The binder covers a surface of a Cytobacillus BC1872 family protein made up of an exposed β-strand and a short helix beside it. Binding is assessed here entirely by computation, so every structure and outcome is a prediction rather than a measurement.

Target sequence: MEVYEINRLVGEKVLQWEWRESLDSWVSKIGEGHVYVVADHTFSPATKVQDAWVVVNKLNEMGFRTLIKTCGKHTKGVIEGTAQEGDWLVNTMNENLDFKVTYPVYAKSAPLAICLSALKAVGCELSA

The starting design is a 64-residue minibinder: MDLEEKAIKVMKVLLKRKGKSGSFYAEIKKTEDGNVIVRADDGSLDIIMPEEEFEKFAEEVLSQ

Predicted structure:
């Protein structure tokens, strides 16, 4: 999945922003007569930490908790060979249930891992 | 084109002319008096005029 596809899915499925083709922009209605407008080329949560933090904040508002860490030698994914030392683990956790449901992702960067974990948490399929 | 879409297009053009790109918060309203309000929340753009006048203004801005 390409970066631009991840960015679009995050905007639509996690942030619940509306892509408006005629405006070449995202639009979010934030109140009566009030909108937030984002040009496509300026928002890239899969590659920019500040944009990925918009995603983390949205997850927090939705009742998810987010764990972000770097992987070491003893991290489960490193031991099992699904990740490398120095990779990022992001785990989005649903607190809206009687027990915790988690959506862990390993990726080479924190922005990418944040986006992929968030997409899983909202039920978006990430492969083909 | 509805008022919101037209106003957003106008704002994008005008803010770009000021060297601003990316995201912005906007107030876009039509008052009971027949005025249109188009404001950037950071104060960089503040338009208040009768709706008929705004239509002509928008046509001029977007035609450039």
């Amino acid at each position: 999945m390409e970066v631009y596809e991840i960015n679009r899915l995050v905007g639509e499925k996690v942030l619940q922003w509306e892509w408006r083709e005629s405006l070449d922009s995202w639009v979010s209605k934030i109140g009566e007569g009030h909108v937030y407008v984002v040009a496509d080329h300026t928002f890239s949560p899969a590659t920019k930490v500040q944009d990925a933090w918009v995603v983390v904040n949205k997850l927090n508002e939705m009742g998810f908790r987010t764990l972000i860490k770097t992987c070491g030698k003893h991290t489960k994914g490193v031991i099992e060979g699904t990740a490398q030392e120095g990779d990022w683990l992001v785990n989005t956790m649903n607190e809206n249930l009687d027990f915790k449901v988690t959506y862990p992702v390993y990726a080479k960067s924190a922005p990418l891992a944040i986006c992929l974990s968030a997409l899983k948490a909202v039920g978006c399929e990430l492969s083909a | 084109m509805d008022l919101e879409e037209k106003a957003i297009k106008v704002m994008k053009v005008l803010l770009k002319r000021k060297g601003k790109s990316g995201s912005f918060y906007a107030e876009i309203k039509k008052t009971e008096d027949g005025n249109v309000i188009v404001r950037a929340d950071d104060g960089s753009l503040d338009i208040i005029m009768p709706e008929e006048e705004f239509e002509k203004f928008a046509e001029e801005v977007l035609s450039q």

The binder's first strand pairs with the target's, with backbone hydrogen bonds from Gly22, Phe24, Ala26 and Ile28 to target Ala39, Val37, Val35 and Gly33, respectively. Its first helix lies alongside, where Glu5, Ile8 and Lys9 surround target Leu23, and Glu4 forms salt bridges with target Arg20 and Lys29. Each candidate is made from, and compared with, the best design so far, called the baseline.

## Candidate 1

Isoleucine in place of Tyr25 leaves predicted binding about the same. On the binder's first strand, tyrosine rests against target Ile30 and Tyr36, whereas the smaller isoleucine reaches only Ile30. The ring's contact with Tyr36 seems dispensable, and the starting design remains the baseline.

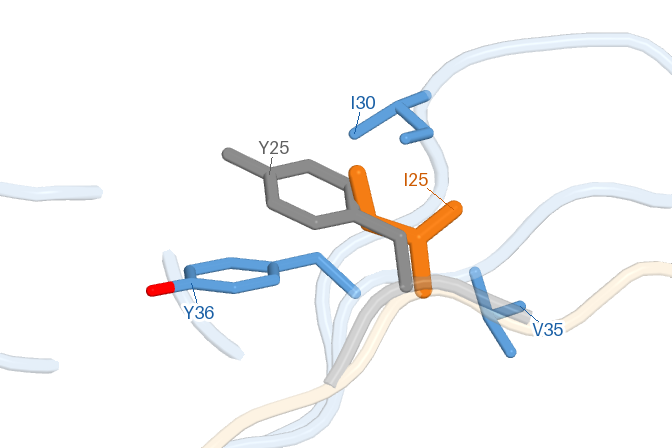
Isoleucine in place of Tyr25 near target Ile30, Val35 and Tyr36, with the old side chain gray, the new one orange and target residues blue. These views use one predicted model apiece and draw its polar contacts as dashes; a bond that most other predictions lack is treated as absent in the text.

## Candidate 2

Isoleucine in place of Ser23 is predicted to strengthen binding. Serine, early in the strand, hydrogen-bonds to target Tyr36 and touches Val38. Isoleucine instead nestles against target Ala39 and Phe43, nonpolar partners that suit a hydrocarbon side chain.

The strand pairing also slides by one residue, so binder Gly22, Phe24 and Ala26 now bond to target Asp40, Val38 and Tyr36. In the helix, Ile8 trades target Val37 for Val38, and Glu4 gains a hydrogen bond to Tyr36. The benefit may come from this whole rearrangement, and the candidate becomes the baseline.

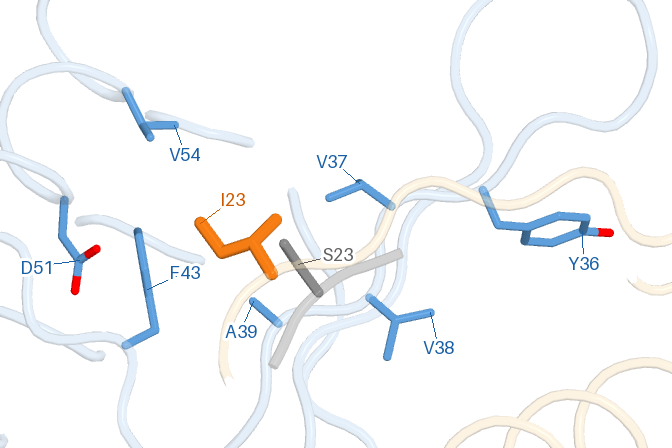
Isoleucine in place of Ser23, with target Tyr36, Val38, Ala39 and Phe43 among the residues drawn.

## Candidate 3

With histidine in place of Lys12 and tryptophan in place of Phe24, the binder is far less likely to bind, by the model. In the helix, histidine keeps lysine's hydrogen bond to target Ser25 but loses the one to the Leu23 backbone, and binder Glu5 slips off Leu23. Tryptophan preserves the strand's backbone bond to target Val38. These modest changes hardly explain so large a drop, and neither substitution can be blamed alone. Both are discarded.

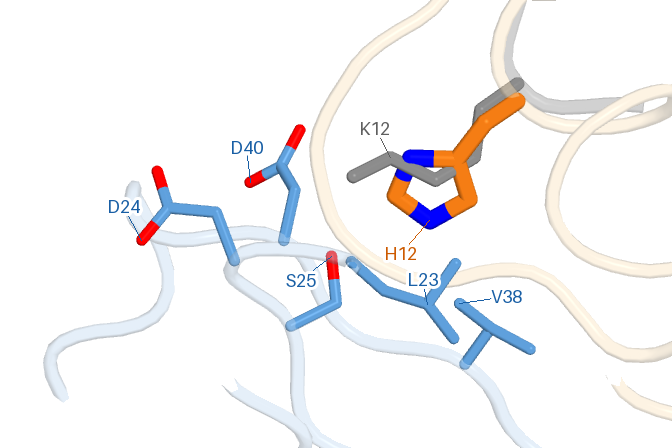
Histidine in place of Lys12 near target Leu23, Asp24, Ser25, Val38 and Asp40.

## Candidate 4

Glycine in place of Tyr25 is predicted to diminish binding. Tyrosine now lies against target Ile30 and Val37, while glycine only grazes Val35 and Tyr36. The binder drifts toward its starting pose, with Gly22 returning to target Ala39 and Glu4 leaving Tyr36. Glycine's flexibility probably makes the strand harder to hold in position, and Tyr25 stays.

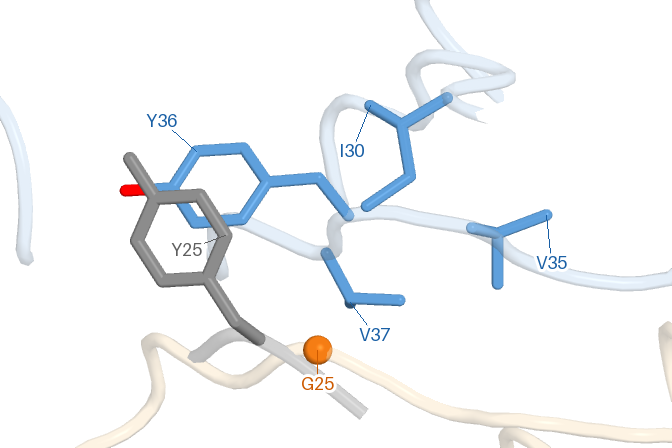
Glycine in place of Tyr25 beside target Ile30, Val35, Tyr36 and Val37.

## Candidate 5

Lysine in place of Glu5, together with glutamate in place of Lys12, is predicted to weaken binding sharply. In the baseline, these helix residues both contact target Leu23, with Glu5 hydrogen-bonding to Ser22 and Lys12 to Ser25. After the charge reversals, the model cannot place the binder reliably. Glu12 might be repelled by target Asp24 and Asp40, but the substitutions' effects cannot be separated, and neither is kept.

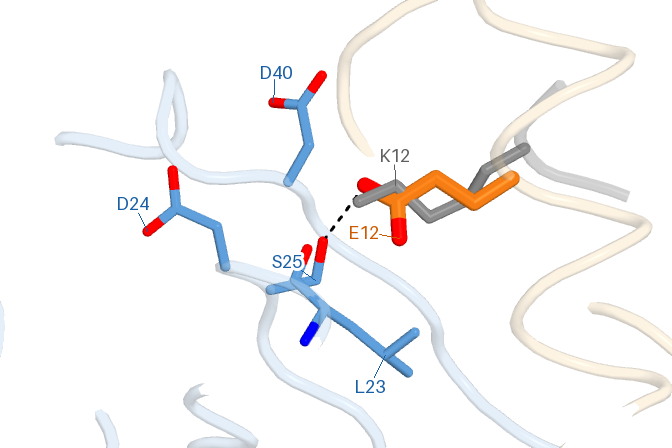
Glutamate in place of Lys12, with target Leu23, Asp24, Ser25 and Asp40.

## Candidate 6

Tyrosine in place of Lys29 gives a design that underperforms badly in silico. Lysine, at the far end of the binder strand, leans on target His34, but the variant has no trustworthy pose from which to read contacts. A rigid ring may fit here less easily than a flexible chain. The baseline keeps lysine.

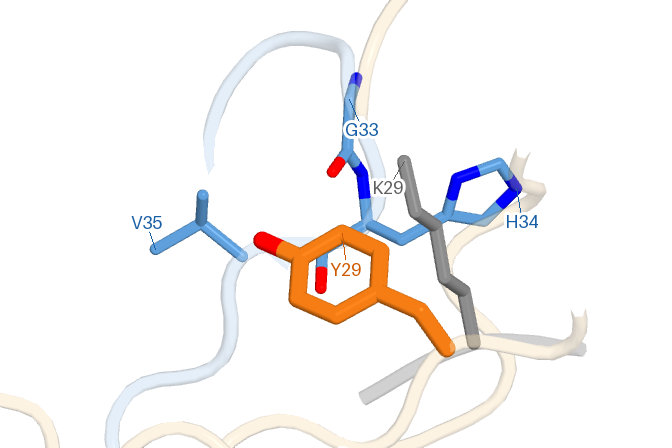
Tyrosine in place of Lys29, laid onto the earlier design's pose near target Gly33, His34 and Val35.

## Candidate 7

A design with tryptophan in place of Lys9 and asparagine in place of Gly22 is expected to be a much weaker binder. Tryptophan retains the helix's contact with target Leu23 and adds a hydrogen bond to the Ser22 backbone. In the loop, Asn22 bonds to target Ala39, where glycine bonded to Asp40. The pose moves, and binder Glu4 and Glu5 gain salt bridges while Glu4 loses target Tyr36. New polar contacts apparently do not make up for the displacement, whichever substitution causes it, and both are dropped.

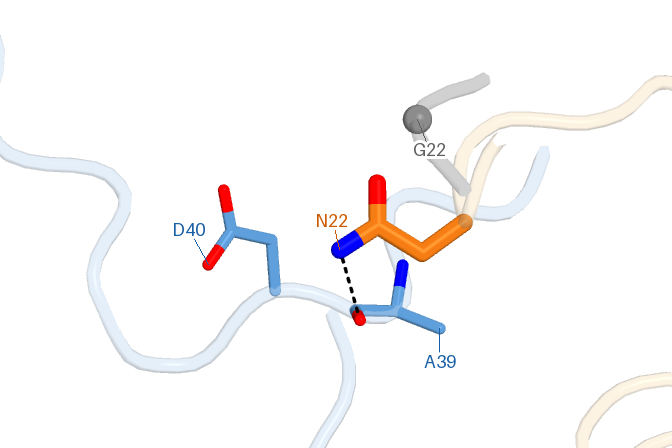
Asparagine in place of Gly22 near target Ala39 and Asp40, with the old binder laid onto the new pose.

## Candidate 8

Histidine in place of Ser21 makes little difference in silico. Either side chain only brushes target Asp40, suggesting that this loop position lies at the margin of the interface. The baseline is unchanged.

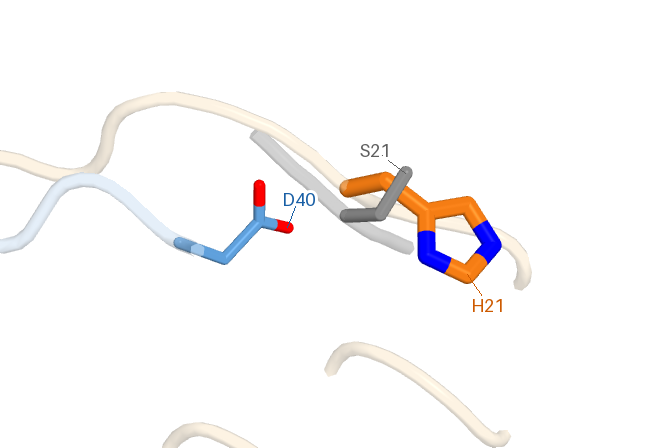
Histidine in place of Ser21 beside target Asp40.

## Candidate 9

Isoleucine in place of Tyr25, now alongside Ile23, is predicted to boost binding. Tyrosine's contacts with target Ile30 and Val37 give way to glancing ones with Ile30, Val35 and Tyr36, and binder Glu4 loses its hydrogen bond to Tyr36. The contacts therefore do not explain the gain. Isoleucine branches at its β-carbon and favors extended backbones, which may steady the strand in its shifted pairing. The same substitution was neutral in the starting design, so context matters. Ile25 joins the baseline.

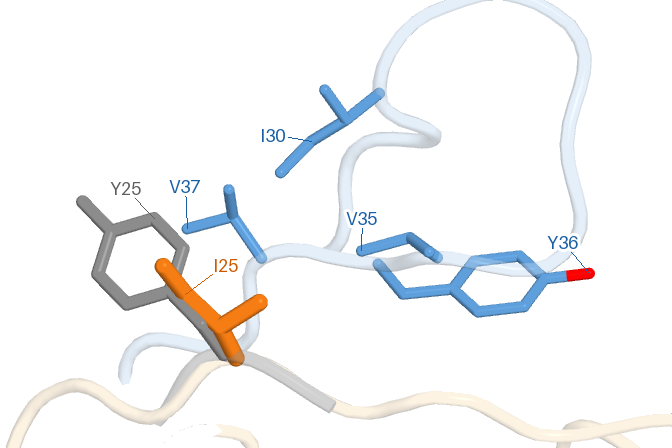
Isoleucine in place of Tyr25 near target Ile30, Val35, Tyr36 and Val37.

## Candidate 10

Serine in place of Ala26 makes the design much less likely to bind, by the model. Alanine sits mid-strand, its backbone bonded to target Tyr36, and with serine no dependable pose emerges. The added hydroxyl may be poorly accommodated where the strands meet. Alanine is retained.

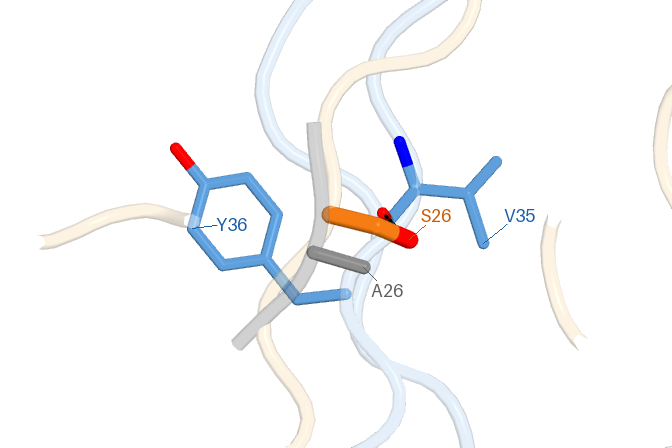
Serine in place of Ala26 beside target Val35 and Tyr36.

## Candidate 11

Asparagine in place of Glu27 is predicted to diminish binding severely. Glutamate only skims target His34 and Val35, and asparagine actually sits more closely against His34. However, the pose slips: binder Gly22 returns to target Ala39, Ile8 trades Val27 and Val38 for Val37, and Glu4 leaves Tyr36. Asparagine is a poor strand former, which could unsettle the pairing. Glu27 stays.

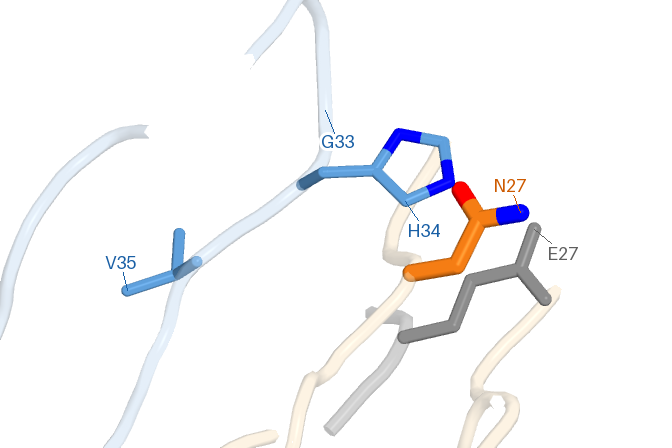
Asparagine in place of Glu27 near target Gly33, His34 and Val35.

## Candidate 12

With leucine in place of Lys12 and valine in place of Ala40, the design outperforms the baseline in silico. Leucine gives up lysine's hydrogen bonds to target Leu23 and Ser25 and settles against Val38. Binder Met11 also reaches Val38, the Phe24 side chain withdraws from it, and Glu4 regains its hydrogen bond to target Tyr36.

Position 40, on the binder's second strand, has no steady target contact before or after. Nonpolar cover over Val38 is a plausible source of the gain, but Val40 could help through the binder's own fold. Both substitutions are carried forward.

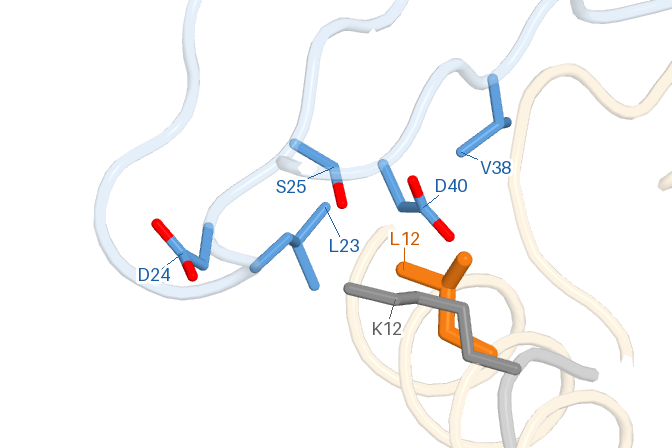
Leucine in place of Lys12 near target Leu23, Asp24, Ser25, Val38 and Asp40.

## Candidate 13

Valine in place of Ile28 has no clear effect on predicted binding. Both strand-favoring residues make a backbone bond to target His34 and lie against Tyr36. Binder Ile8 loses touch with target Val27 at no evident cost, and the baseline keeps Ile28.

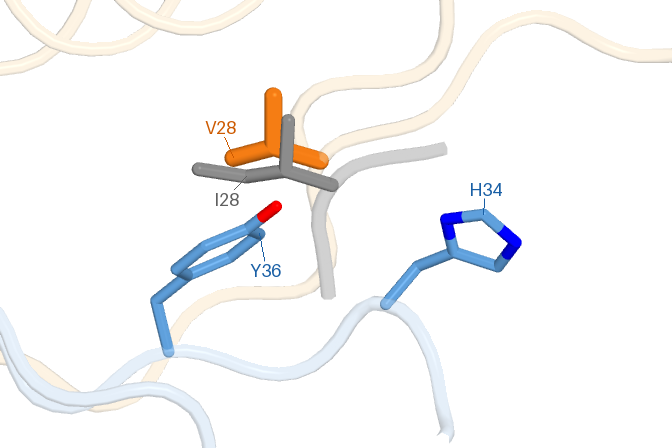
Valine in place of Ile28 beside target His34 and Tyr36.

## Candidate 14

Arginine in place of Lys9, combined with threonine in place of Ala26, is expected to make a far weaker binder. In the baseline, Lys9 rests on target Leu23 and Ala26 pairs with Tyr36, but the variant cannot be positioned with confidence. Threonine is a suspect because serine, which also carries a hydroxyl, was costly here on its own. Arginine may contribute too, and neither is adopted.

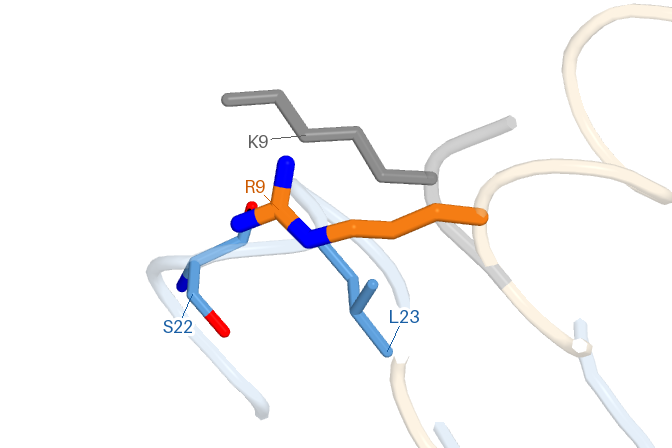
Arginine in place of Lys9 near target Ser22 and Leu23.

## Candidate 15

Leucine in place of Phe24 is predicted to weaken binding. The strand's backbone bond to target Val38 survives, so the contacts offer no explanation. Perhaps the phenyl ring fills space that keeps the binder's strand and helix aligned. Phenylalanine remains.

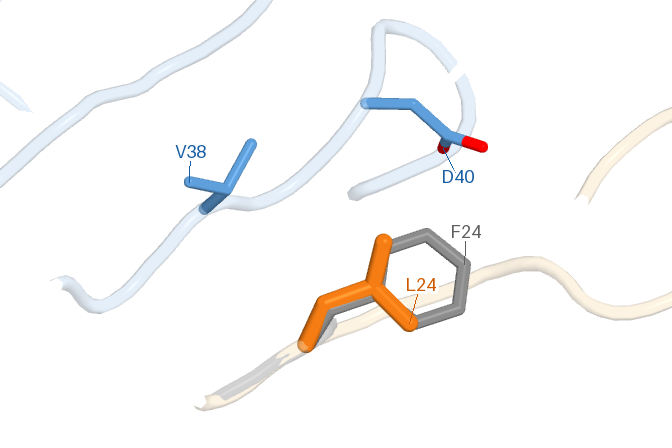
Leucine in place of Phe24 near target Val38 and Asp40.

## Candidate 16

Valine in place of Ile25 performs on a par with the baseline in silico. Both lightly touch target Val35 and Tyr36, and valine also grazes Val37. The tie fits the idea that β-branching matters more here than extensive contact. Ile25 is kept.

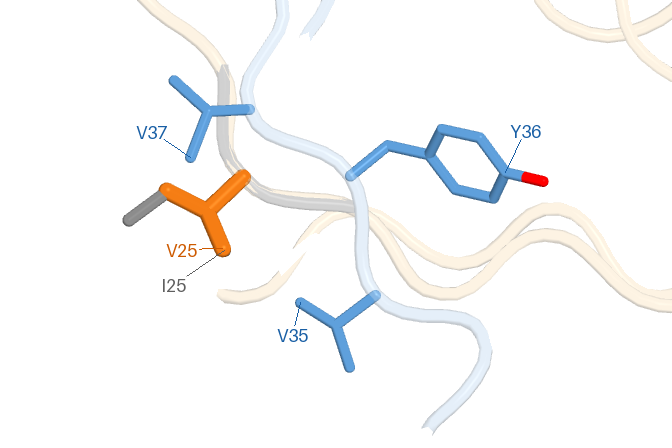
Valine in place of Ile25 beside target Val35, Tyr36 and Val37.

## Candidate 17

With lysine in place of Glu4 and glutamate in place of Ser21, the design is about as likely to bind, by the model. Lysine stays against target Tyr36 but loses the hydrogen bond to it and the salt bridge to Arg20. Neighboring binder Glu5 takes over that bridge, which may cushion the loss. In the loop, Glu21 turns serine's faint contact with target Thr42 into a closer one. The baseline stands.

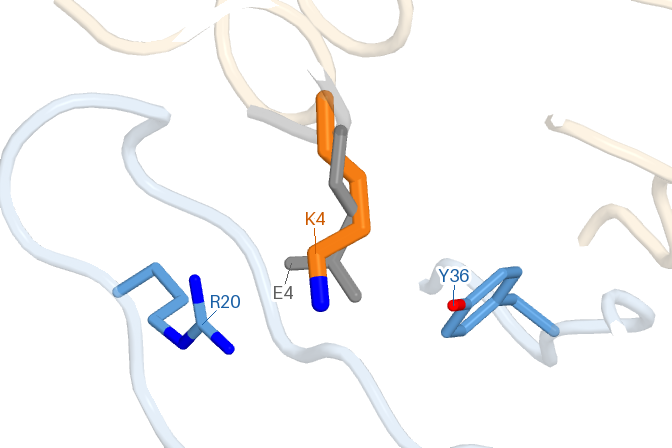
Lysine in place of Glu4 near target Arg20 and Tyr36.

## Candidate 18

Tyrosine in place of Lys9, with glutamine in place of Ile23, underperforms in silico. Tyrosine keeps the helix's contact with target Leu23. Glutamine abandons target Ala39 and Phe43 and hydrogen-bonds to Tyr36 and Thr42, while binder Gly22 and Phe24 revert to their starting partners. This echoes the original Ser23 and suggests that a polar residue here favors the old pairing, although Tyr9's share is unknown. Neither substitution is kept.

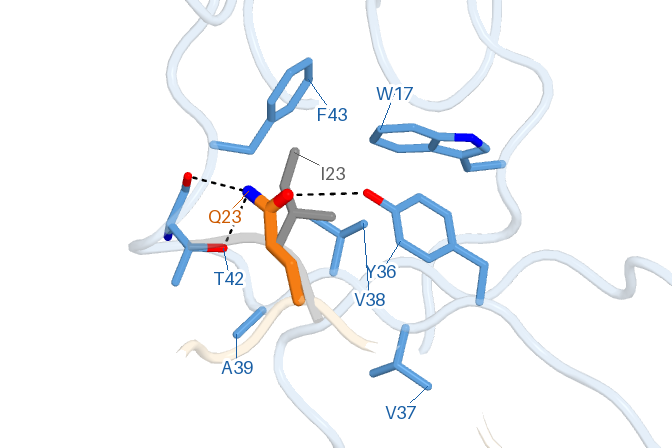
Glutamine in place of Ile23, with target Tyr36, Val38, Ala39, Thr42 and Phe43 among the residues drawn.

## What the target asks of a binder

The best design overall is candidate 12, which carries Leu12, Ile23, Ile25 and Val40. It has a confidently modelled interface and is expected to be a much stronger binder than the starting design.

Final sequence: MDLEEKAIKVMLVLLKRKGKSGIFIAEIKKTEDGNVIVRVDDGSLDIIMPEEEFEKFAEEVLSQ

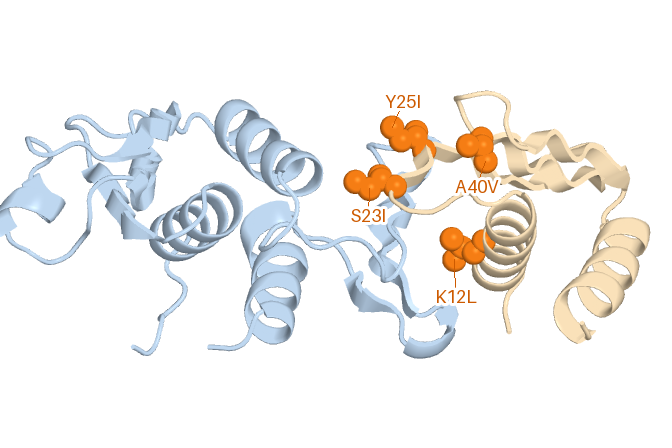
The whole final complex, with the target pale blue, the binder pale orange and side chains that differ from the start as orange spheres.

The predictions favor a strand whose backbone at binder positions 22, 24, 26 and 28 pairs with target Asp40, Val38, Tyr36 and His34. That pairing appears best supported by a nonpolar residue at 23, against target Ala39 and Phe43, and by isoleucine or valine at 25 and 28. Phe24, Ala26, Glu27 and Lys29 are worth preserving, since replacing any one of them alone lowers predicted binding.

On the helix, the favored design covers target Val38 with nonpolar Ile8, Met11 and Leu12, and surrounds Leu23 with Glu5, Ile8 and Lys9. An acidic residue at 4 or 5 can pair with target Arg20, while loop position 21 seems tolerant.

The predictions argue against glycine at 25, a hydroxyl at 26 and asparagine at 27. They also discourage polar residues at 23 and, on the evidence of paired substitutions only, bulkier residues at 9, replacing Gly22 or reversing the charges at 5 and 12. Extra hydrogen bonds and salt bridges bring no predicted advantage when the strand slips back toward its starting alignment.